Minibinder design against a GntR family transcriptional regulator

The target was a GntR family transcriptional regulator from Bacillota, possibly just one domain of it.

Target sequence: MIVTIDFNSDEAIYIQLRNQIILGIATSEIREGDNLPSVRELAENIGINMHTVNKAYTILKQEGFVKLDRRRGAVIALDYDKIAAIAELKSQMRVILAQAICKDISCEEIHELMDSIMREFSSDSR

Starting binder sequence: MTKLELIEELAKIYKEIYKSPESQKLIDEQVKKNKKNSKKHDPFFFTLTLPPGSPKELDEKFIKKVRKFEKDHEEAFRANNVIVIIKPAPKLQ

A model of the two together, with the target as the first chain:
Amino acid sequence: MIVTIDFNSDEAIYIQLRNQIILGIATSEIREGDNLPSVRELAENIGINMHTVNKAYTILKQEGFVKLDRRRGAVIALDYDKIAAIAELKSQMRVILAQAICKDISCEEIHELMDSIMREFSSDSR
Amino acid sequence: MTKLELIEELAKIYKEIYKSPESQKLIDEQVKKNKKNSKKHDPFFFTLTLPPGSPKELDEKFIKKVRKFEKDHEEAFRANNVIVIIKPAPKLQ
């Protein structure tokens, strides 16, 4: 697992951590049934507050990517409402696409960007 | 691949990207710190500190190469339970 943290970003550290765990799952770097490192160990090795790591793990649980197990800690488990997930995705994509339109990014360019990103997530795609 | 081999390959990628003598020294020191052998240490954390003041484009290139390397050797990373942490150098401000 690879964790990149930018302490100089405007993006909150717990969001950075959440996003990278999701990206790791999407690319098969992290797999269902895998244990995430303990909140304490990860916080110590990054050099951040435990509450920041715990917040990221709690959000991942709420979003259906992780189960918090008393004995095993945080375990990757995909348990989500697909209808709600599509609605949330659509809401976020509306703003992203509006920004692209305002900057004269074409539909064709958007489709090319989407295809490029989706290839990163397929381990069997050549 | 062993933990040591993975660390040495990651250090090679760093040295390919960050050419300054200061950057070369930084990665050598970090490899030395992680050389403290703990075959029983699980998970194994390896910290890669980016050079102070490095261009963002160069850092992105480095991160892309590290992620590609991990994907190419993912079973070795999994078998050794390796977690790589990439973070900027501490600032003095």
């Amino acid at each position: 697992m690879i964790v990149t943290i930018d302490f100089n970003s405007d993006e909150a550290i717990y969001i950075q951590l959440r996003n990278q765990i999701i990206l790791g799952i999407a690319t098969s770097e992290i797999r269902e049934g895998d244990n995430l490192p303990s909140v304490r160990e990860l916080a110590e090795n990054i050099g951040i507050n435990m509450h920041t790591v715990n917040k990221a793990y709690t959000i991942l649980k709420q979003e259906g990517f992780v189960k918090l197990d008393r004995r095993r800690g945080a375990v990757i488990a995909l348990d989500y409402d697909k209808i709600a997930a599509i609605a949330e995705l659509k809401s976020q994509m509306r703003v992203i696409l509006a920004q692209a339109i305002c900057k004269d990014i074409s539909c064709e360019e958007i489709h090319e960007l989407m295809d490029s990103i989706m290839r990163e997530f397929s381990s069997d795609s050549r | 691949m062993t933990k040591l081999e993975l660390i040495e390959e990651l250090a090679k990628i760093y040295k390919e990207i960050y050419k300054s003598p200061e950057s070369q020294k930084l990665i050598d020191e970090q490899v030395k710190k992680n050389k403290k052998n703990s075959k029983k240490h699980d998970p194994f954390f390896f910290t890669l500190t980016l050079p102070p003041g490095s261009p963002k484009e160069l850092d992105e290139k480095f991160i892309k190469k590290v992620r590609k390397f991990e994907k190419d050797h993912e079973e070795a990373f999994r078998a050794n339970n390796v977690i790589v942490i990439i973070k900027p150098a501490p600032k003095l401000q």

All structures and binding effects described here were predicted by computation, not measured in a laboratory.

Trial 1 made three binder mutations: E70->A, I85->S and I86->K. Helical E70 had lain against target I2 and the like-charged E29. On the binder's second strand, I85 had touched target N45 and I46, and I86 had formed backbone hydrogen bonds with target V3 and I5. The variant ranked better and became the working design. The strand slid along the target's N-terminal strand, so that K86 paired with target I5 and F7 and S85 met F7. The new alignment and the removal of charge repulsion may both have helped.

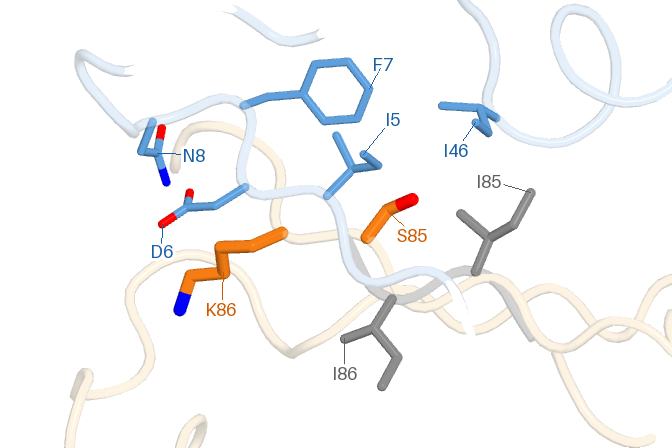
I86->K and I85->S near target I5, D6, F7 and I46, with the old binder overlaid on the new pose, old side chains gray, new ones orange and target residues blue. In every panel, a dashed line is a polar contact in that particular model; the text goes by what most predictions agree on, which may be fewer bonds.

Trial 2 combined F45->I, I63->D and R67->E. F45, on the binder's first strand, had covered target P37, E41, L42 and N45. Helical I63 had touched target T4, while R67 had contacted target I2, Q20 and, through a salt bridge, E29. The predicted effect was strongly negative, and no reliable complex emerged. Turning that salt bridge into a repulsion was one plausible cause.

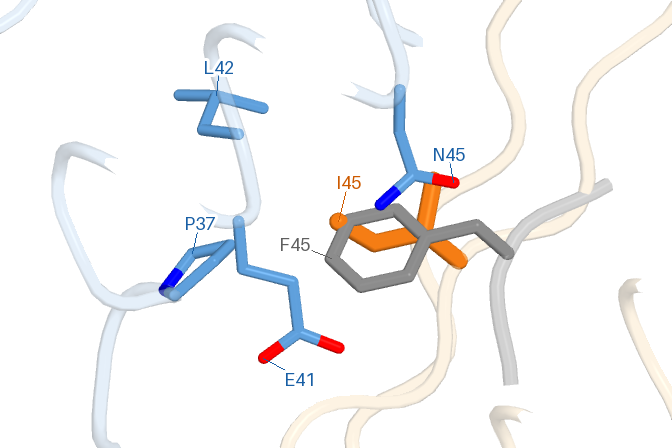
F45->I with target P37, E41, L42 and N45.

Trial 3 tried P43->F, F45->I and A70->E. Loop residue P43 had grazed target E41, F45 had covered the patch around target L42, and A70 had brushed target I2 and E29. This design ranked far worse. F43 reached target L36 and P37, but I45 lost E41 and L42, and E70 put a negative charge back beside target E29. Lost packing and repulsion may have outweighed the gains.

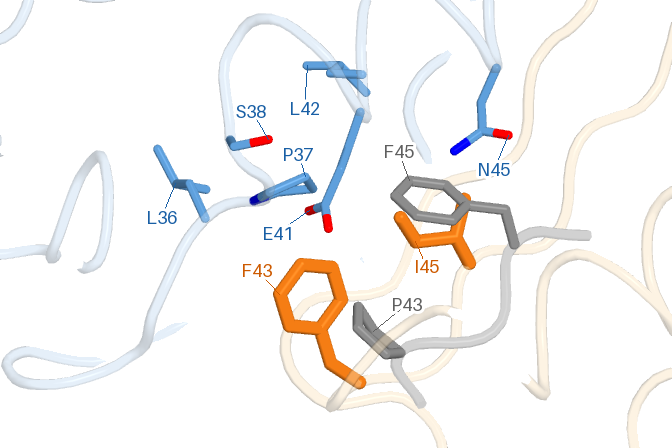
F45->I and P43->F with target L36, P37, E41, L42 and N45.

Trial 4 introduced A70->W, R78->Y and S85->L. A70 had sat lightly against target I2 and E29, helical R78 had formed a salt bridge with target D34, and S85 had touched target F7. The predicted effect was negative. W70 leaned on target M1 and E29, but the pose moved, Y78 found no stable partner and L85 only grazed target I5. The added bulk apparently did not compensate for the lost salt bridge.

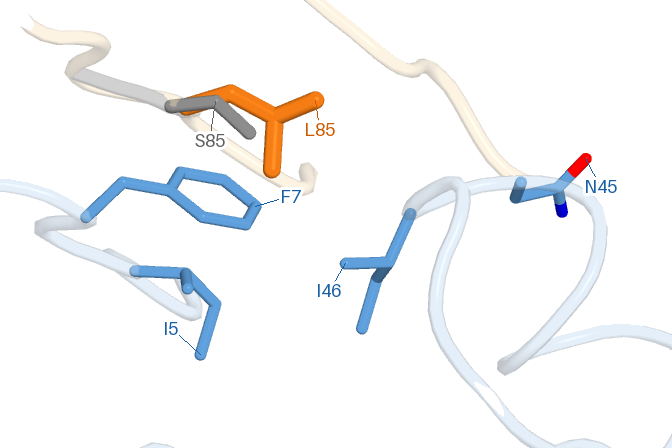
S85->L with target I5, F7, N45 and I46.

In trial 5 the mutations were H41->S, F45->I and R67->K. Loop residue H41 had made no lasting contact, F45 had reached target L42 and its neighbors, and R67 had engaged target I2, Q20 and E29. The variant ranked worse. K67 kept only the E29 salt bridge, I45 fell short of target L42, and S41 stayed off the interface. Charge alone may not have replaced arginine's reach and hydrogen bonding.

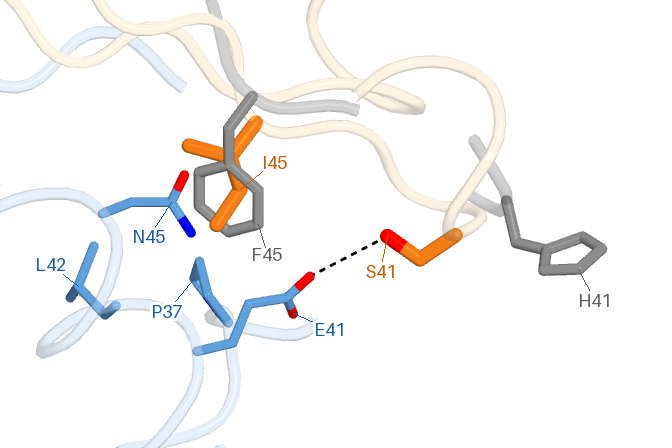
F45->I and H41->S with target P37, E41, L42 and N45.

Trial 6 made A70->E, N81->G and P88->T. Each old residue had made only light contact: A70 with target I2 and E29, strand residue N81 with target M1 and P37, and loop residue P88 with target F7 and N8. The design ranked far worse and could not be placed with confidence. Repulsion from target E29 or a strand loosened by glycine could have been responsible.

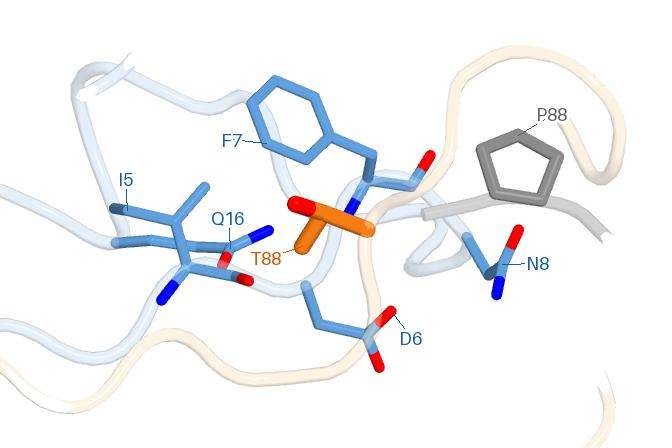
P88->T, overlaid on the earlier pose, with target D6, F7 and N8.

Trial 7 paired P43->F with A70->E, replacing residues that had skimmed target E41 and target I2 and E29, respectively. A large negative effect was predicted, with no dependable pose. Every variant that restored E70 had now fared badly, which pointed toward repulsion from target E29, although that mutation was never made alone.

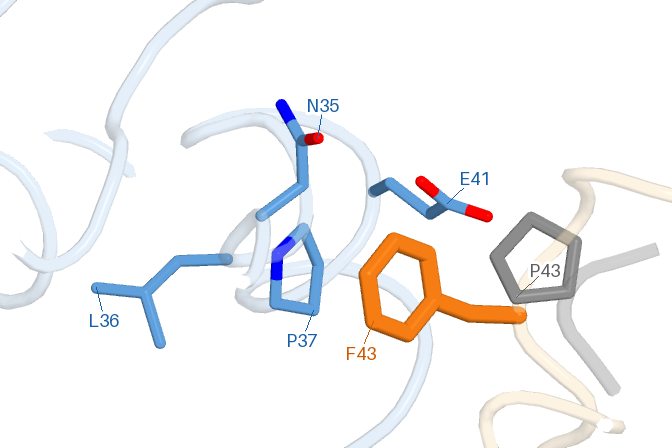
P43->F with target N35, L36, P37 and E41.

Trial 8 combined R67->Y, S85->G and K86->R. R67 had held target I2, Q20 and E29, S85 had touched target F7, and K86 had lain against target D6 while pairing with the backbone on either side. The variant ranked far worse, and its placement was uncertain. Tyrosine could not form the E29 salt bridge, and glycine may have destabilized the pairing strand.

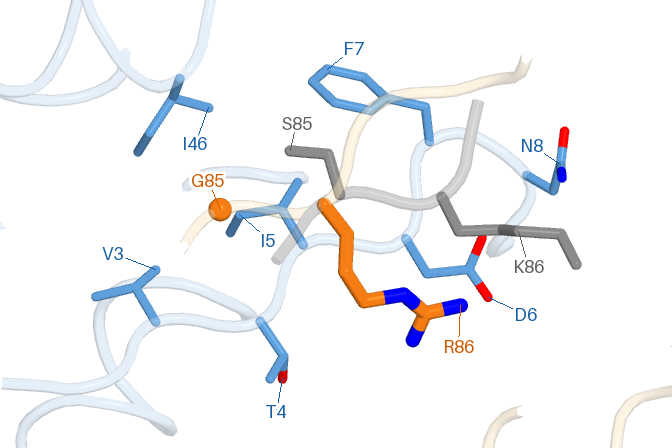
K86->R and S85->G, overlaid on the earlier pose, with target I5, D6, F7 and N8.

Trial 9 tested F45->H, V84->I and P88->R. F45 had packed around target L42, V84 had paired with target V3 and I5 and touched T4, and P88 had grazed target F7 and N8. The predicted effect was strongly negative. R88 hydrogen-bonded to the target F7 backbone, but the pose shifted, H45 missed L42 and I84 lost T4. Binder S85 and K86 also lost side-chain contacts, suggesting a less snug strand.

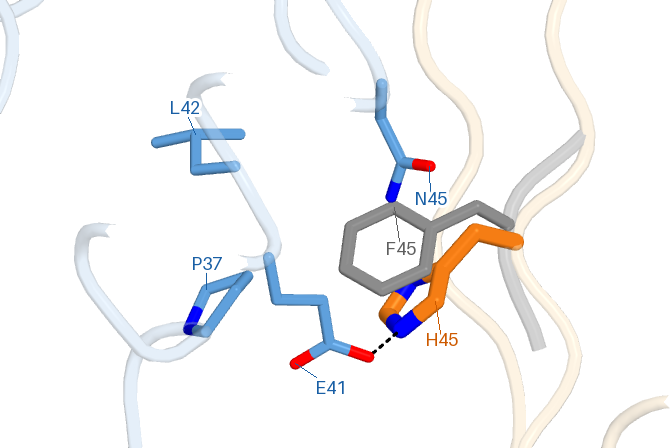
F45->H with target P37, E41, L42 and N45.

Trial 10 made R78->N and V82->T. R78 had bridged to target D34 while lying near the like-charged R31, and V82 had paired with target M1 and V3 and packed against I2. The result ranked worse. In a shifted pose, N78 bonded to the target M1 backbone and T82 only brushed M1 and P37. Losing the salt bridge and disturbing the strand pairing were the likely costs.

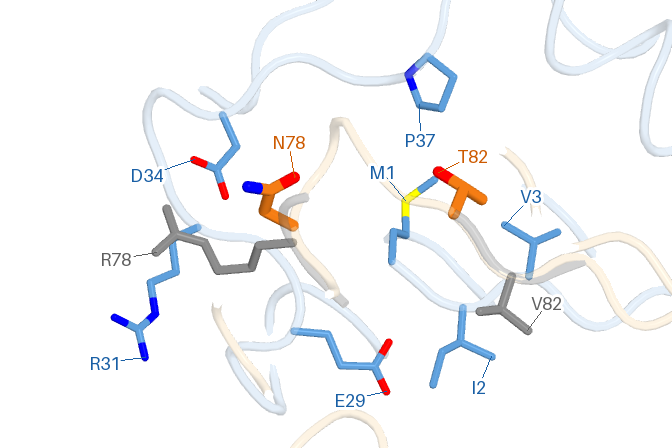
V82->T and R78->N with target M1, I2, V3, R31 and D34.

Trial 11 brought V82->A and K86->E to the second strand, where V82 had touched target I2 and K86 had touched target D6. The predicted effect was large and negative, and no credible pose was found. Glutamate would be expected to repel D6, while alanine offers less packing and forms strands less readily than valine.

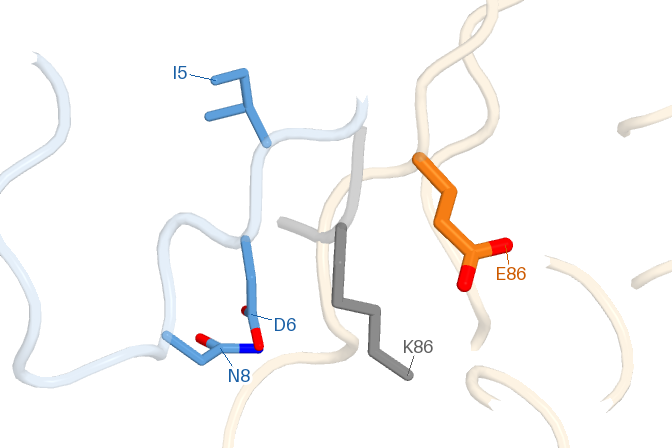
K86->E, overlaid on the earlier pose, with target I5, D6 and N8.

Trial 12 changed the same strand with N81->W, V82->L and K86->R. N81 had hardly reached target M1 and P37, V82 had paired with target M1 and V3, and K86 had rested against target D6. The variant ranked better and became the working design. W81 nestled among target M1, V3, L36, P37 and L42, L82 preserved the pairing, and R86 added a salt bridge to D6. Both the hydrophobic burial and the charge pair probably contributed.

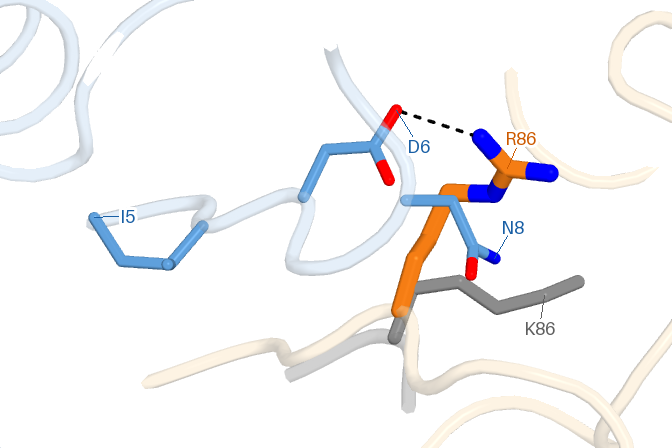
K86->R with target I5, D6 and N8.

Trial 13 returned to P43->F and F45->I. In this working design, P43 had no persistent target contact, and F45 touched target P37, E41 and N45 but no longer L42. The predicted effect was positive, and both mutations were carried forward. The contacts did not explain the gain, since F43 stayed off the target and I45 kept the same partners. Unlike in trial 3, position 70 was alanine and W81 covered target L42, which may have made the pair acceptable.

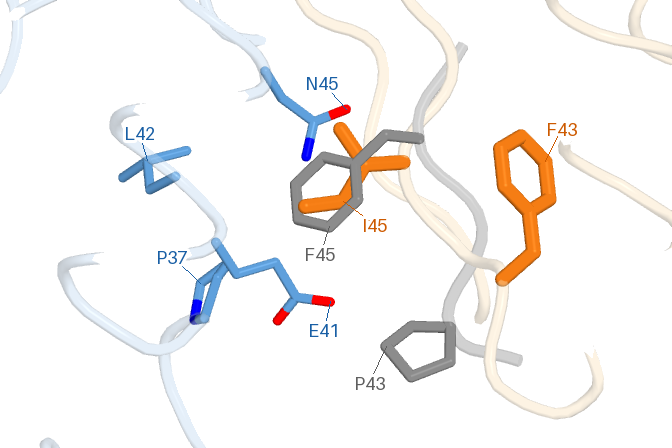
F45->I and P43->F with target P37, E41, L42 and N45.

Trial 14 tried K71->R and L82->E. Helical K71 had made no consistent contact, and L82 had paired with the backbone of target M1 and V3. The design ranked far worse. E82 kept that pairing and touched target I2, while R71 grazed target D124. The contacts offered little explanation, though a charge beside hydrophobic I2 may have been costly.

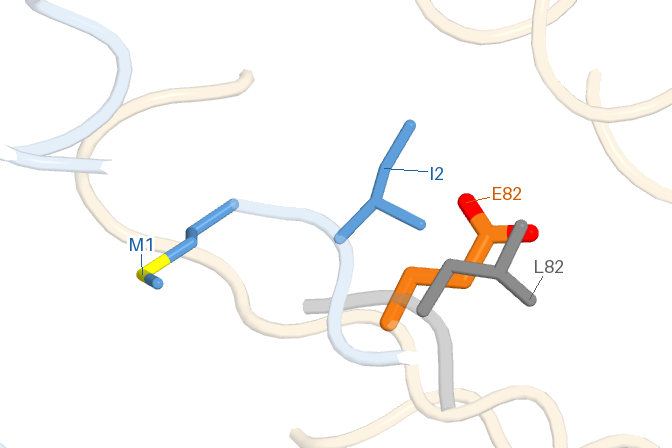
L82->E with target M1 and I2.

Trial 15 combined R67->Q, I83->V and P88->L. R67 had contacted target I2 and E29, strand residue I83 had packed against target N45 and I46, and P88 had touched target N8. A strongly negative effect was predicted. Q67 lost the salt bridge and the shorter V83 lost N45. These losses seemed to outweigh the contacts L88 made with target F7 and N8.

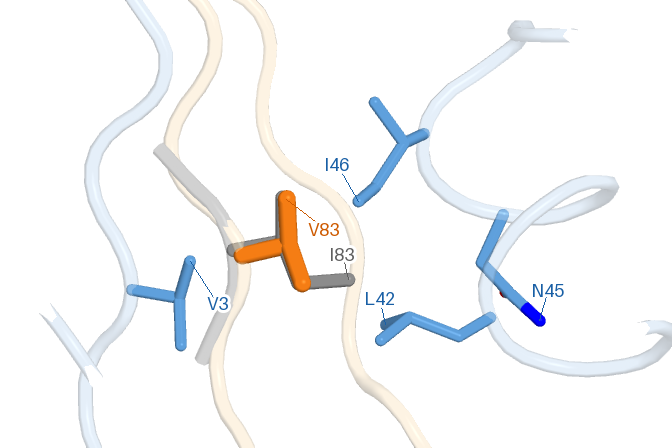
I83->V with target V3, L42, N45 and I46.

Trial 16 made W81->A and L82->A. W81 had packed among target M1, V3, I30, L36, P37 and L42, and L82 had paired with target M1 and V3. The variant ranked far worse. A82 retained its backbone bonds, but A81 barely reached M1. Emptying the hydrophobic pocket was the likeliest cause, though position 82 changed too.

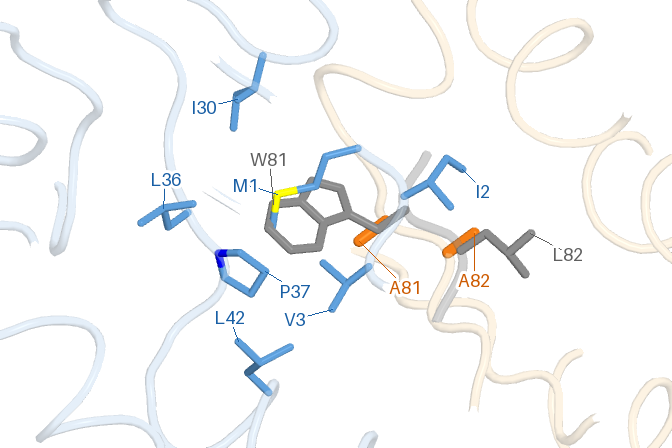
W81->A and L82->A with target M1, V3, I30, L36, P37 and L42.

Trial 17 introduced R67->L, A70->V and R86->H. The two arginines had formed salt bridges with target E29 and D6, respectively, and A70 had brushed target I2. The predicted effect was strongly negative. L67 still touched I2 and H86 still touched D6, but both salt bridges vanished, and V70 made no lasting contact. Packing alone apparently could not replace the charge pairs.

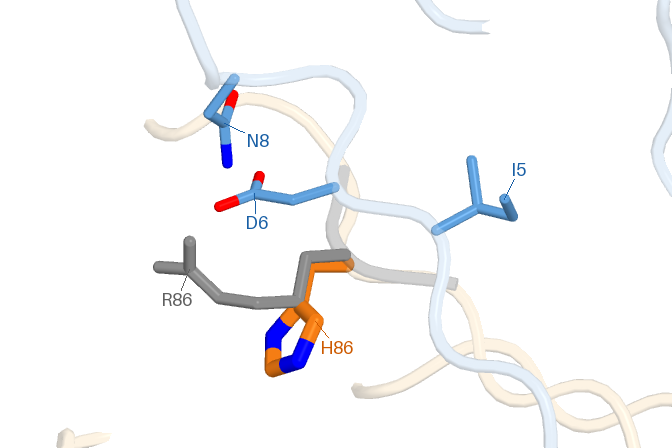
R86->H with target I5, D6 and N8.

The best design overall came from trial 13 and carried P43->F, F45->I, E70->A, N81->W, V82->L, I85->S and I86->R. It ranked far better than the start and had a confidently predicted interface.

Final binder sequence: MTKLELIEELAKIYKEIYKSPESQKLIDEQVKKNKKNSKKHDFFIFTLTLPPGSPKELDEKFIKKVRKFAKDHEEAFRANWLIVSRKPAPKLQ

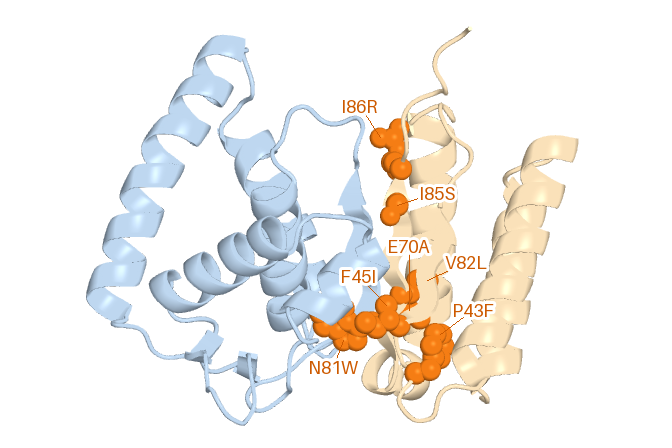
The final complex, with the target pale blue, the binder pale orange and side chains that differ from the start as orange spheres.

The predictions favored a binder that lays a strand along target M1 to F7, with backbone hydrogen bonds from binder positions 82, 84 and 86. They favored a large aromatic at binder 81 to fill the pocket of target M1, V3, I30, L36, P37 and L42. Hydrophobic side chains suited binder 83, against target N45 and I46, and binder 45, against target P37, E41 and N45. Around this core, arginines at binder 67, 78 and 86 matched target E29, D34 and D6, and a small neutral residue suited position 70.

Designs ranked worse when they gave up those salt bridges, carried acids at binder 67, 70, 82 or 86, put glycine in the pairing strand, or emptied the pocket. Because mutations always came in groups, these preferences remained inferences, and the pair at positions 43 and 45 showed that an outcome could depend on the rest of the binder.